# Fitting a nanobody to an acidic patch on a peroxiredoxin

The surface covered by this nanobody was a patchwork of strands, loops and helices, where acidic side chains lay alongside a hydrophobic isoleucine and phenylalanine. It belonged to the target, a thioredoxin-dependent peroxiredoxin from Candidatus Methanomassiliicoccus intestinalis. Every structure and every effect on binding described here came from computational prediction, not measurement.

Target sequence: MSDTQLKSGDDAPSFKLDSAEGEISLSDFKKIILYFYSKDNTSGCTKQAVSFNESYESFKKMEYEIIGISKDTVSSHKKFAEKYGLKFHLLSDPDCKTAEAYGVRKEKMMYGKKVMGTVRSAFIIEEGKIVSALYNIKAESSAESVLEALKINE

Starting nanobody: QVQLVESGGGLVQAGGSLRLSCAASRRISDFYLFAWFRQAPGKEREFVAKIRWISGSTTYGDSVKGRFTISRDKGKNTVYLQMDSLKPEDTAVYYCAASERFLKGTEPEDYSYWGQGTQVTVSS

This is the structural model for those sequences.
């Protein structure tokens, strides 16, 4: 069970996931902002995607690509990205194994049953290493949170 | 801004081989994708192969899969296309293309930078 959160200096868990741009691996990028969300087109996840999209050019100037991961299908991701004009990549993690490896899946009890939820999180990754791991971030200020973390690491 | 220069084209007998080169004028960090496209007279530009610059991951068009190999030399800012088992149907002008954006990379519209092309003619 991966209840353990990642921290600065850890190796970033690898992934190879499908997207509208084909299969994308962690090794396709030198520097990325990786974030996890629960479901396309929900209010919170839409606010988060829009937050990152509004800062897309700022991240590109710093040579970061933005990658969002959820369990939705590639088809759902394509429609979501088209609807909101998202300029970054959305990857499909249908079995949530990548989310689990990043410590963003959390058990909670509802009416005596275990259910799994996604912790709203973002990661700054450089050359396969975690530079910063941000757990429990707010949807509407996700990009600001990451930008603040980038300033601390200057 | 970026200059792409193809070389290595020519006339070759069916079953033969050619190696195309595409040299880029800028640093390797400026690009995510390089590709080869080809265009026969009267036809649309056809995707041949692409390479993701950082990882080296490759993708091929169905008509060339198993016969052509795309590769890169990061130190020389150069992309290659090794063409083996050539057929008359491979006769075309071959174009090198590059993108500063990470896109699917199988459509000409995905690429902003293009070389002038090099002719490959495969005789029967």
């Amino acid at each position: 069970m991966s209840d353990t959160q990642l921290k600065s200096g850890d190796d970033a868990p690898s992934f190879k996931l499908d997207s509208a741009e084909g299969e994308i691996s962690l090794s396709d990028f030198k520097k990325i902002i990786l974030y996890f969300y629960s479901k396309d087109n929900t209010s919170g996840c839409t606010k988060q995607a829009v937050s990152f999209n509004e800062s897309y050019e700022s991240f590109k100037k710093m040579e970061y690509e933005i990658i969002g991961i959820s369990k939705d299908t590639v088809s759902s991701h394509k429609k979501f990205a088209e609807k909101y004009g998202l300029k970054f990549h959305l990857l499909s993690d249908p079995d949530c194994k990548t989310a689990e490896a990043y410590g963003v899946r959390k058990e909670k009890m509802m009416y005596g049953k275990k259910v799994m939820g996604t912790v709203r999180s973002a990661f700054i990754i450089e050359e396969g290493k975690i530079v910063s791991a941000l757990y429990n971030i707010k949807a509407e200020s996700s990009a600001e949170s990451v930008l603040e973390a980038l300033k601390i690491n200057e | 801004q970026v200059q792409l220069v193809e070389s290595g084209g020519g006339l070759v007998q069916a079953g033969g081989s050619l190696r195309l080169s595409c040299a880029a004028s800028r640093r390797i960090s400026d690009f995510y994708l390089f590709a080869w496209f080809r265009q026969a007279p009267g036809k649309e530009r056809e995707f041949v192969a692409k390479i993701r610059w950082i990882s080296g991951s490759t993708t091929y068009g169905d008509s060339v899969k198993g016969r052509f190999t795309i590769s890169r030399d990061k130190g020389k800012n150069t992309v290659y296309l090794q063409m083996d088992s050539l057929k008359p149907e491979d006769t075309a002008v071959y174009y090198c293309a590059a993108s500063e954006r990470f896109l699917k990379g199988t459509e000409p519209e995905d690429y902003s930078y293009w070389g002038q092309g090099t002719q490959v003619t495969v005789s029967s």

Numbering runs sequentially along each chain, without an antibody scheme. All three of the nanobody's binding loops met the target: CDR1 at Phe29 and Glu65, CDR2 around Asp28, and CDR3 across Glu21, Ile24, Asp28, Phe29 and His89. Each candidate carried mutations in the binder and was compared with the template, meaning the best design so far.

## 1. Arg52Tyr and Arg101Met

Arg52 in CDR2 formed a salt bridge with target Asp28 and a hydrogen bond to the Glu23 backbone, while Arg101 in CDR3 grazed target Lys87. Replacing both produced far looser predicted binding than the template's. The candidate could not be placed reliably on the target. Losing two positive charges against an acidic surface was a plausible cause.

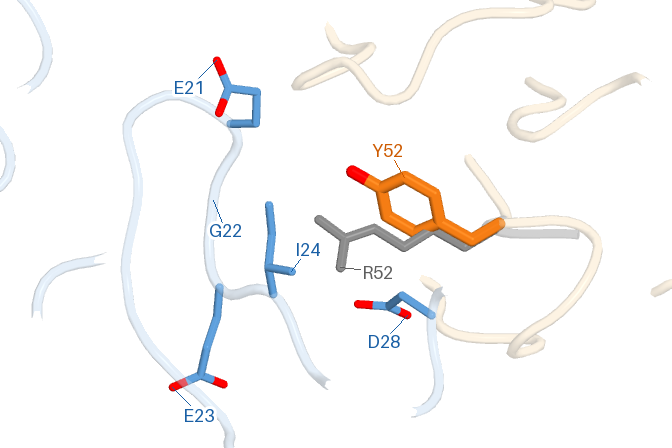
Arg52Tyr overlaid on the template's pose, with the old side chain gray, the new one orange, and target residues including Glu23 and Asp28 blue. Throughout, dashed lines are the polar contacts of just the one model drawn; the text counts only contacts that most of the models share.

## 2. Arg52Tyr and Ile54Thr

The same arginine mutation came with a change at CDR2's Ile54, which rested against target Asp28 and Phe29. Modelled binding was much worse than the template's, with no dependable pose. Tyrosine cannot form arginine's salt bridge, and threonine offers less hydrophobic surface, so either could have hurt.

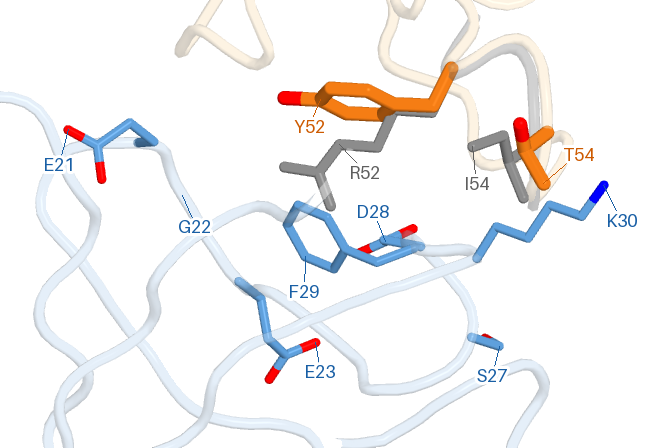
Arg52Tyr and Ile54Thr overlaid on the template's pose near target Glu23, Asp28 and Phe29.

## 3. Arg52Leu and Phe102Ala

Here the salt-bridging arginine changed along with CDR3's Phe102, which nestled among target Ile24, Asp28, Phe29 and His89 and hydrogen-bonded to His89 through its backbone. The prediction marked this as a far poorer binder, of uncertain position. It had probably lost both a charge pair and a hydrophobic anchor.

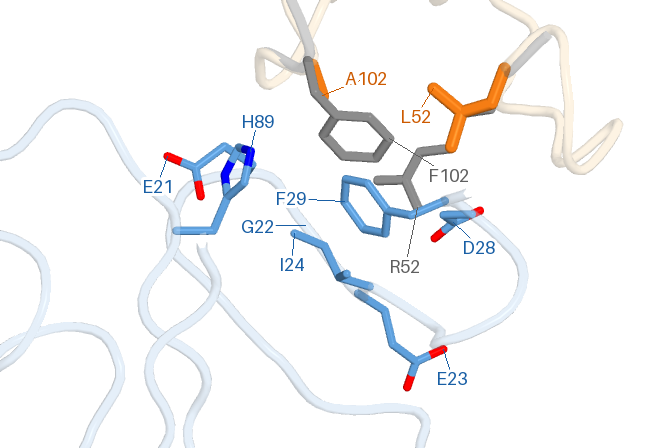
Arg52Leu and Phe102Ala superimposed on the template's pose beside target Ile24, Asp28, Phe29 and His89.

## 4. Phe102Ala and Lys104Gly

This candidate trimmed Phe102 and also Lys104, a CDR3 residue lying against target Glu21. Predicted affinity fell sharply, and no clear pose emerged. Arg52 was still present, which suggested that it could not hold the interface with CDR3 pared back this far.

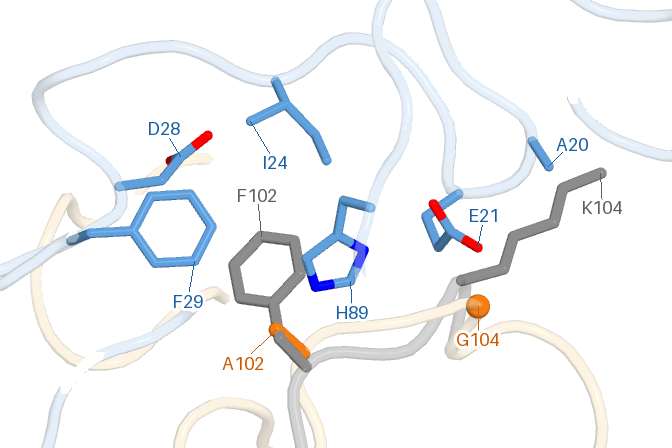
Phe102Ala and Lys104Gly overlaid on the template's pose near target Glu21, Ile24 and Phe29.

## 5. Leu33Asn and Phe102Ile

Leu33 in CDR1 had no consistent target contact, whereas Phe102 covered the target's Ile24 and Phe29. Computationally, the candidate bound far less favorably than the template. Its contacts could not be read. Isoleucine might have fitted poorly, or the polar asparagine might have disturbed the nanobody's own loop packing.

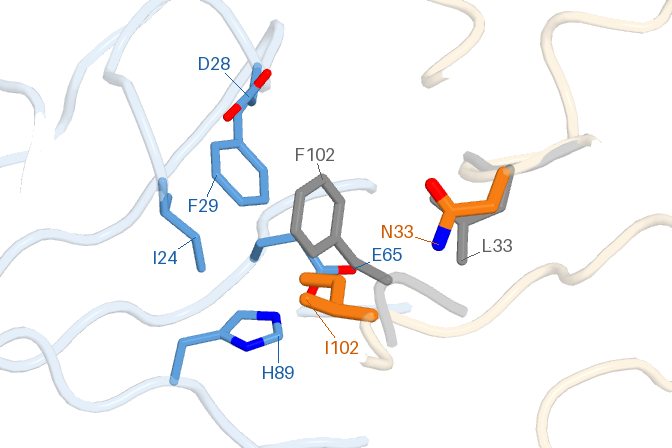
Leu33Asn and Phe102Ile laid over the template's pose with target Ile24, Phe29 and Glu65.

## 6. Tyr32Leu and Leu103Phe

Tyr32 in CDR1 leaned on target Phe29 and Glu65, hydrogen-bonding to the latter, and Leu103 in CDR3 brushed target Glu21. The mutations produced much weaker predicted binding and no trustworthy placement. Losing the ring and hydroxyl at 32 may have mattered, as may the extra bulk at 103.

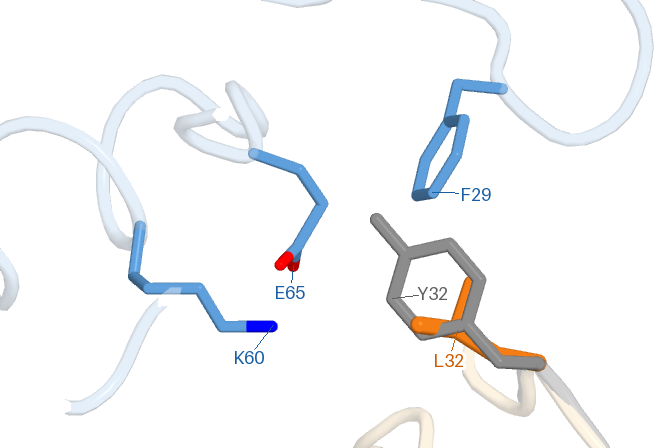
Tyr32Leu overlaid on the template's pose beside target Phe29, Lys60 and Glu65.

## 7. Tyr32Trp and Ile54Val

Tyr32 and Ile54 both touched target Phe29, and this pair enlarged the first while shortening the second. Predicted binding was worse than the template's. The pose was too uncertain to explain why, although keeping an aromatic at 32 and a hydrophobe at 54 was apparently not enough.

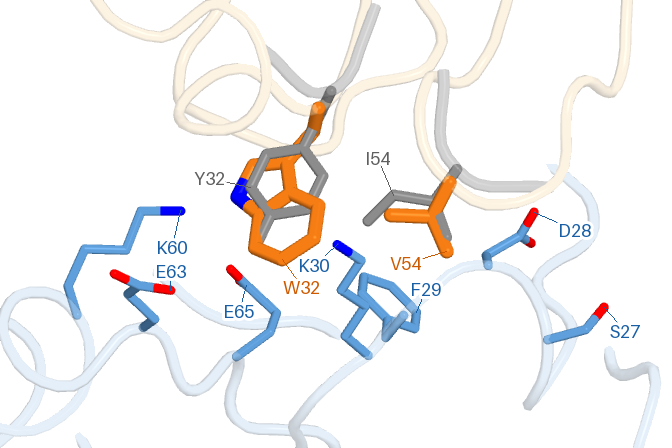
Tyr32Trp and Ile54Val with target Asp28, Phe29 and Glu65.

## 8. Ser55Leu and Phe102Tyr

Ser55 in CDR2 hydrogen-bonded to target Asp28, which Phe102 also touched. This candidate was predicted to be a much worse binder, with no settled pose. Leucine removed the serine hydroxyl and added bulk, while tyrosine may have pushed a polar group into a partly hydrophobic spot.

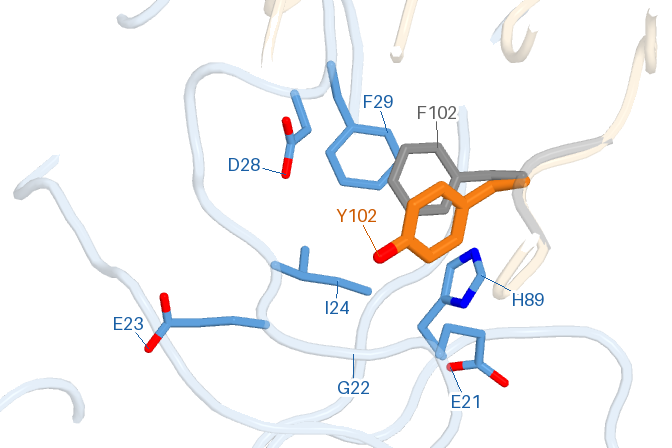
Phe102Tyr superimposed on the template's pose among target Ile24, Asp28, Phe29 and His89.

## 9. Phe102Ile and Lys104Ala

Isoleucine replaced the ring over target Ile24 and Phe29, and alanine replaced the lysine beside target Glu21. Expected affinity dropped steeply, leaving the geometry unresolved. Removing a positive charge near a glutamate could have contributed, but its effect could not be separated from the change at 102.

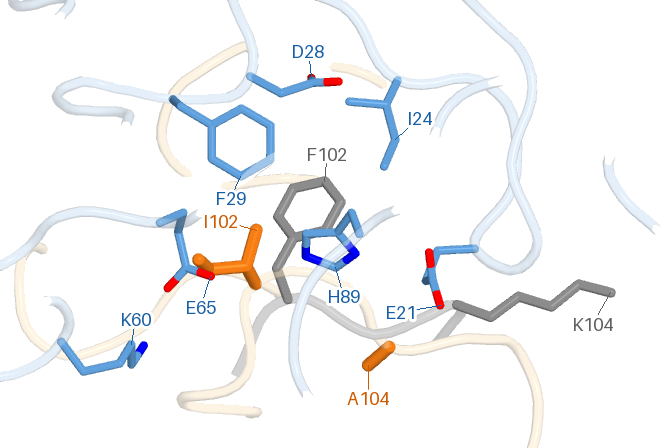
Phe102Ile and Lys104Ala overlaid on the template's pose near target Glu21, Ile24 and Phe29.

## 10. Ile54Thr and Ser57Tyr

Within CDR2, Ile54 contacted target Asp28 and Phe29, while Ser57 only skimmed Asp28. In the calculation, the candidate bound far more poorly than the template and had no reliable orientation. Threonine had now featured in two losses, hinting that position 54 needed more nonpolar surface.

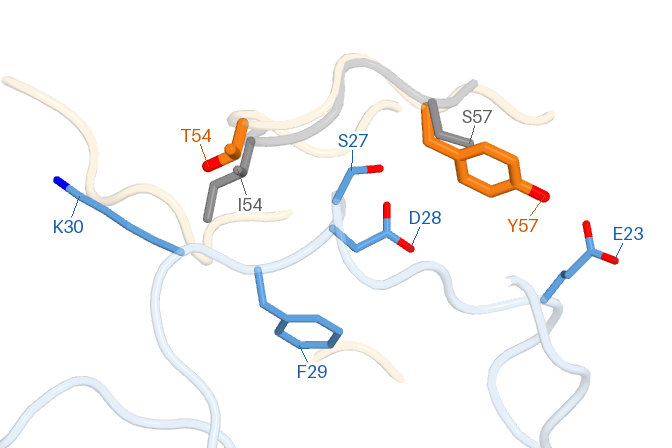
Ile54Thr and Ser57Tyr laid over the template's pose beside target Asp28 and Phe29.

## 11. Ser55Gly and Lys104Asn

These mutations took away the hydroxyl bonded to target Asp28 and the charge next to target Glu21. They produced far looser modelled binding, without a credible pose. Both removed partners for acidic residues, and glycine may also have made CDR2 floppier.

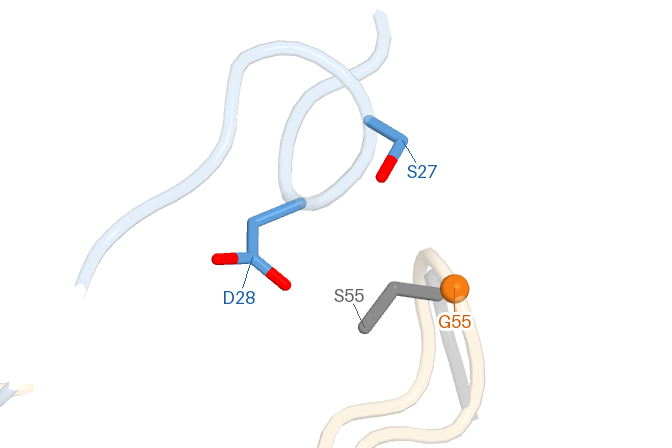
Ser55Gly overlaid on the template's pose next to target Ser27 and Asp28.

## 12. Ile54Leu and Phe102Tyr

Ile54 and Phe102 each lay against target Asp28 and Phe29, and each was exchanged for a close relative. Computed binding was far worse than the template's, and the new contacts were unclear. Tyrosine at 102 had also accompanied the loss in candidate 8, so its hydroxyl was a suspect.

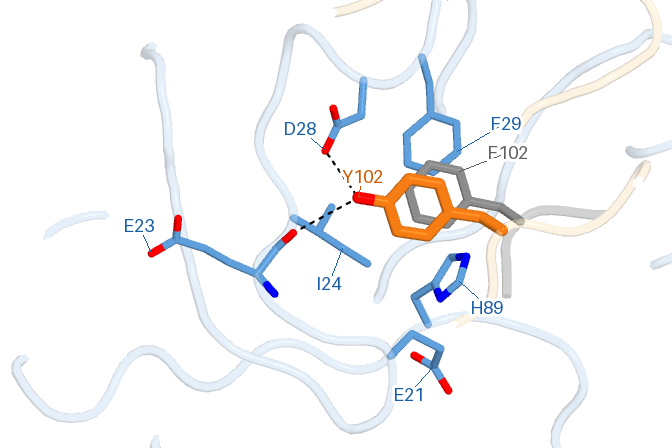
Phe102Tyr with target Ile24, Asp28, Phe29 and His89.

## 13. Ile54Trp and Leu103Val

Ile54 sat on target Asp28 and Phe29, and Leu103 lightly touched target Glu21. The prediction indicated a better binder, and this candidate became the template.

Trp54 kept the old contacts and reached target Lys30, while Val103 still only grazed Glu21. Elsewhere, binder Ser55 gained a backbone-to-backbone hydrogen bond with target Ser27, and the backbone of binder Glu100 bonded to target Lys60. Binder Tyr32 lost its hydrogen bond to Glu65. The broad indole ring, well suited to lying along a lysine's carbon chain, was a plausible contributor, though neither mutation was tested alone.

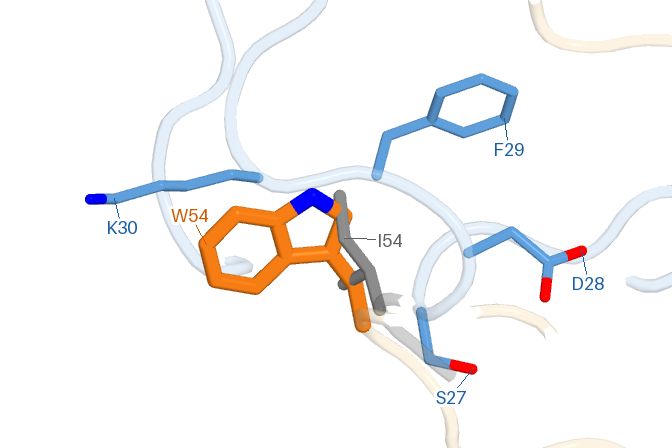
Ile54Trp with target Ser27, Asp28, Phe29 and Lys30.

## 14. Ser55Ala and Phe102Leu

In the new template, Ser55 hydrogen-bonded to target Ser27 and Asp28, and Phe102 still met Ile24, Asp28, Phe29 and His89. Predicted affinity stayed about level, so the template was kept.

Ala55 touched Ser27 and Asp28 without the hydrogen bonds. Leu102 retained every partner except His89, and binder Tyr32 lost contact with Glu65. These losses did not explain the even result, but they suggested that the bonds were dispensable in this setting.

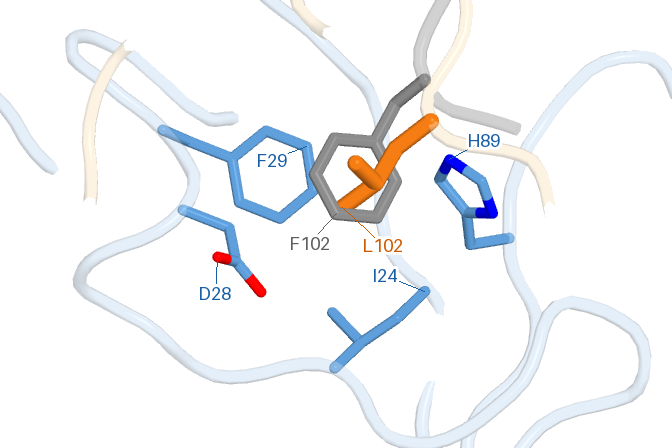
Phe102Leu among target Ile24, Asp28, Phe29 and His89.

## 15. Phe102Ile and Val103Leu

This pair replaced the ring amid target Ile24, Asp28, Phe29 and His89 and restored the original leucine near target Glu21. Computationally, the candidate bound more favorably than the template and took its place, leaving Ile54Trp and Phe102Ile as the only changes from the start.

Ile102 touched just Ile24 and Phe29, and Leu103 remained at the fringe of Glu21. The smaller footprint did not account for the gain. Isoleucine had appeared in losing candidates 5 and 9, so perhaps it needed Trp54, or perhaps its earlier partner mutations had done the damage.

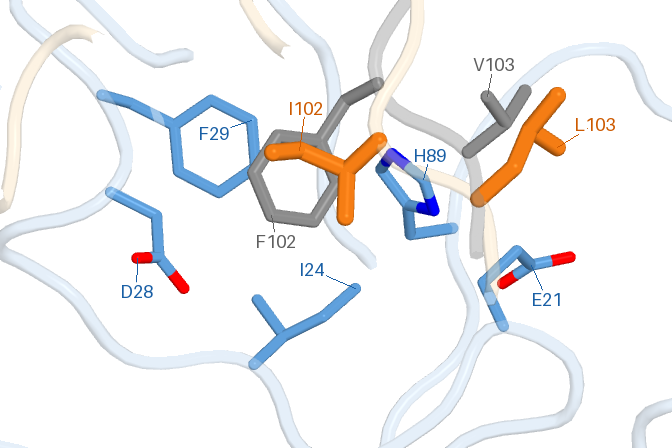
Phe102Ile and Val103Leu with target Glu21, Ile24 and Phe29.

## 16. Tyr32Phe and Arg52His

Tyr32 rested on target Phe29 and Glu65, and Arg52 still engaged Asp28 and the Glu23 backbone. Mutating them produced much looser predicted binding and an uncertain pose. Tyr32 had already lost its hydrogen bond, so suspicion leaned toward position 52, where the shorter, mostly neutral histidine was unlikely to sustain a salt bridge.

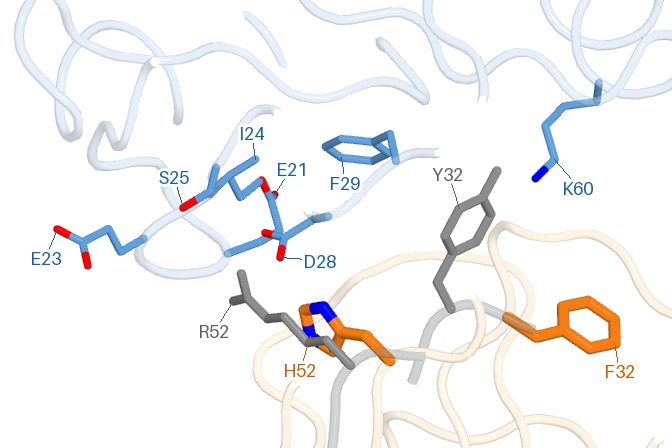
Tyr32Phe and Arg52His near target Glu23, Asp28 and Phe29.

## 17. Trp54Ile and Ser55Gly

Trp54 spanned target Asp28, Phe29 and Lys30, and Ser55 bonded to Ser27 and Asp28. Predicted binding after the mutations was far worse than the template's, with no convincing placement. That fitted the idea that Ile102 depended on Trp54, although glycine at 55 had also featured in an earlier loss.

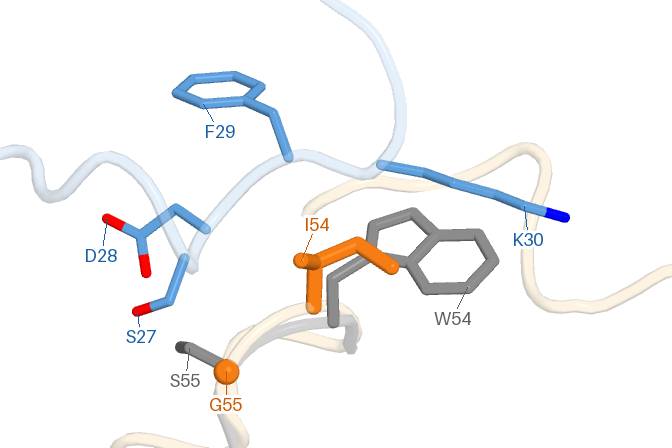
Trp54Ile and Ser55Gly overlaid on the template's pose beside target Ser27, Asp28, Phe29 and Lys30.

## 18. Tyr32His and Glu100Asp

Tyr32 lay against target Phe29 and Glu65, and CDR3's Glu100 hydrogen-bonded through its backbone to target Lys60. The candidate was predicted to be a better binder, and both mutations were carried forward.

His32 and Asp100 made the same contacts as their predecessors, so the cause was not evident. A smaller polar ring may have suited the space beside Glu65, or the shorter acid may have sat more comfortably in CDR3.

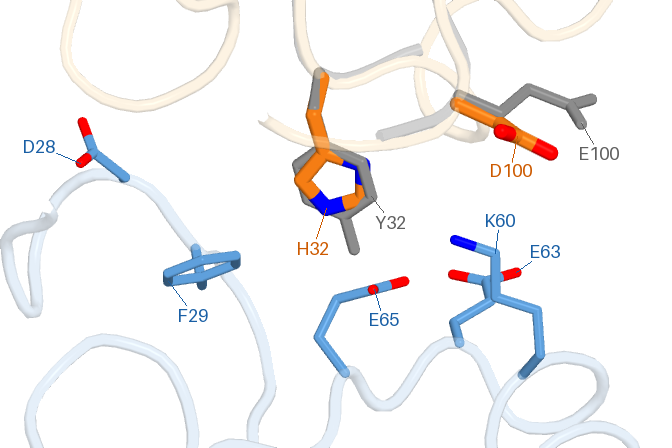
Tyr32His and Glu100Asp with target Phe29, Lys60 and Glu65.

## The resulting design

Candidate 18 was the best overall, carrying Tyr32His, Ile54Trp, Glu100Asp and Phe102Ile. Its predicted binding was far better than the starting nanobody's, although confidence in the modelled interface was only moderate.

Final sequence: QVQLVESGGGLVQAGGSLRLSCAASRRISDFHLFAWFRQAPGKEREFVAKIRWWSGSTTYGDSVKGRFTISRDKGKNTVYLQMDSLKPEDTAVYYCAASDRILKGTEPEDYSYWGQGTQVTVSS

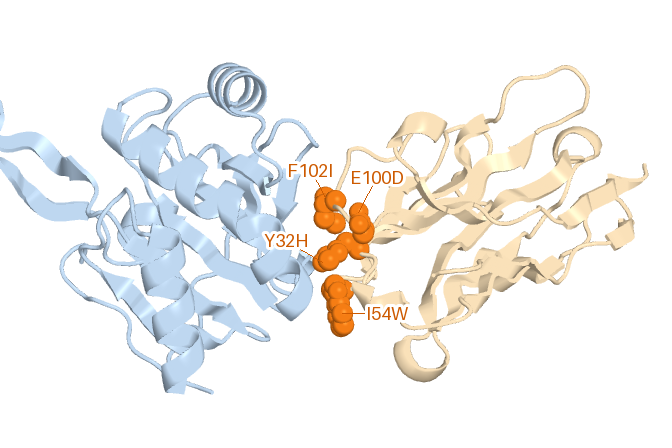
The whole final complex, with the target pale blue, the binder pale orange, and side chains that differ from the start as orange spheres.

Around the central contacts, binder Arg27 formed a salt bridge with target Glu63, though binder Asp30 placed a like charge near that same glutamate. Binder Arg101 hydrogen-bonded to the backbone of target Lys87, and the backbones of binder Ile102 and Lys104 bonded to target His89 and Glu21, respectively.

## What this target wants from a binder

The predictions favored hydrophobic cover for target Ile24 and Phe29, together with polar partners for Asp28. Because mutations came in pairs, each preference at a single position remains an inference.

In CDR2, they favored arginine at 52 to reach target Asp28 and the Glu23 backbone, and a large aromatic, tryptophan, at 54 to span Asp28 through Lys30. Position 55 suited a small side chain, with serine retained and alanine tolerated once.

In CDR3, position 102 called for a substantial nonpolar residue: phenylalanine originally, with isoleucine or leucine workable alongside Trp54. The favored design also kept Lys104 beside target Glu21 and had aspartate at 100, where the backbone met target Lys60. In CDR1, it placed a compact polar ring, His32, against target Phe29 and Glu65.

The predictions disfavored every candidate that replaced Arg52 or Lys104, put alanine or tyrosine at 102, put glycine or leucine at 55, or used threonine, valine or leucine at 54. Candidates with leucine, tryptophan or phenylalanine at 32 also lost. These are the changes to avoid first, bearing in mind that Phe102Ile appeared in two large predicted losses before it became part of the best design.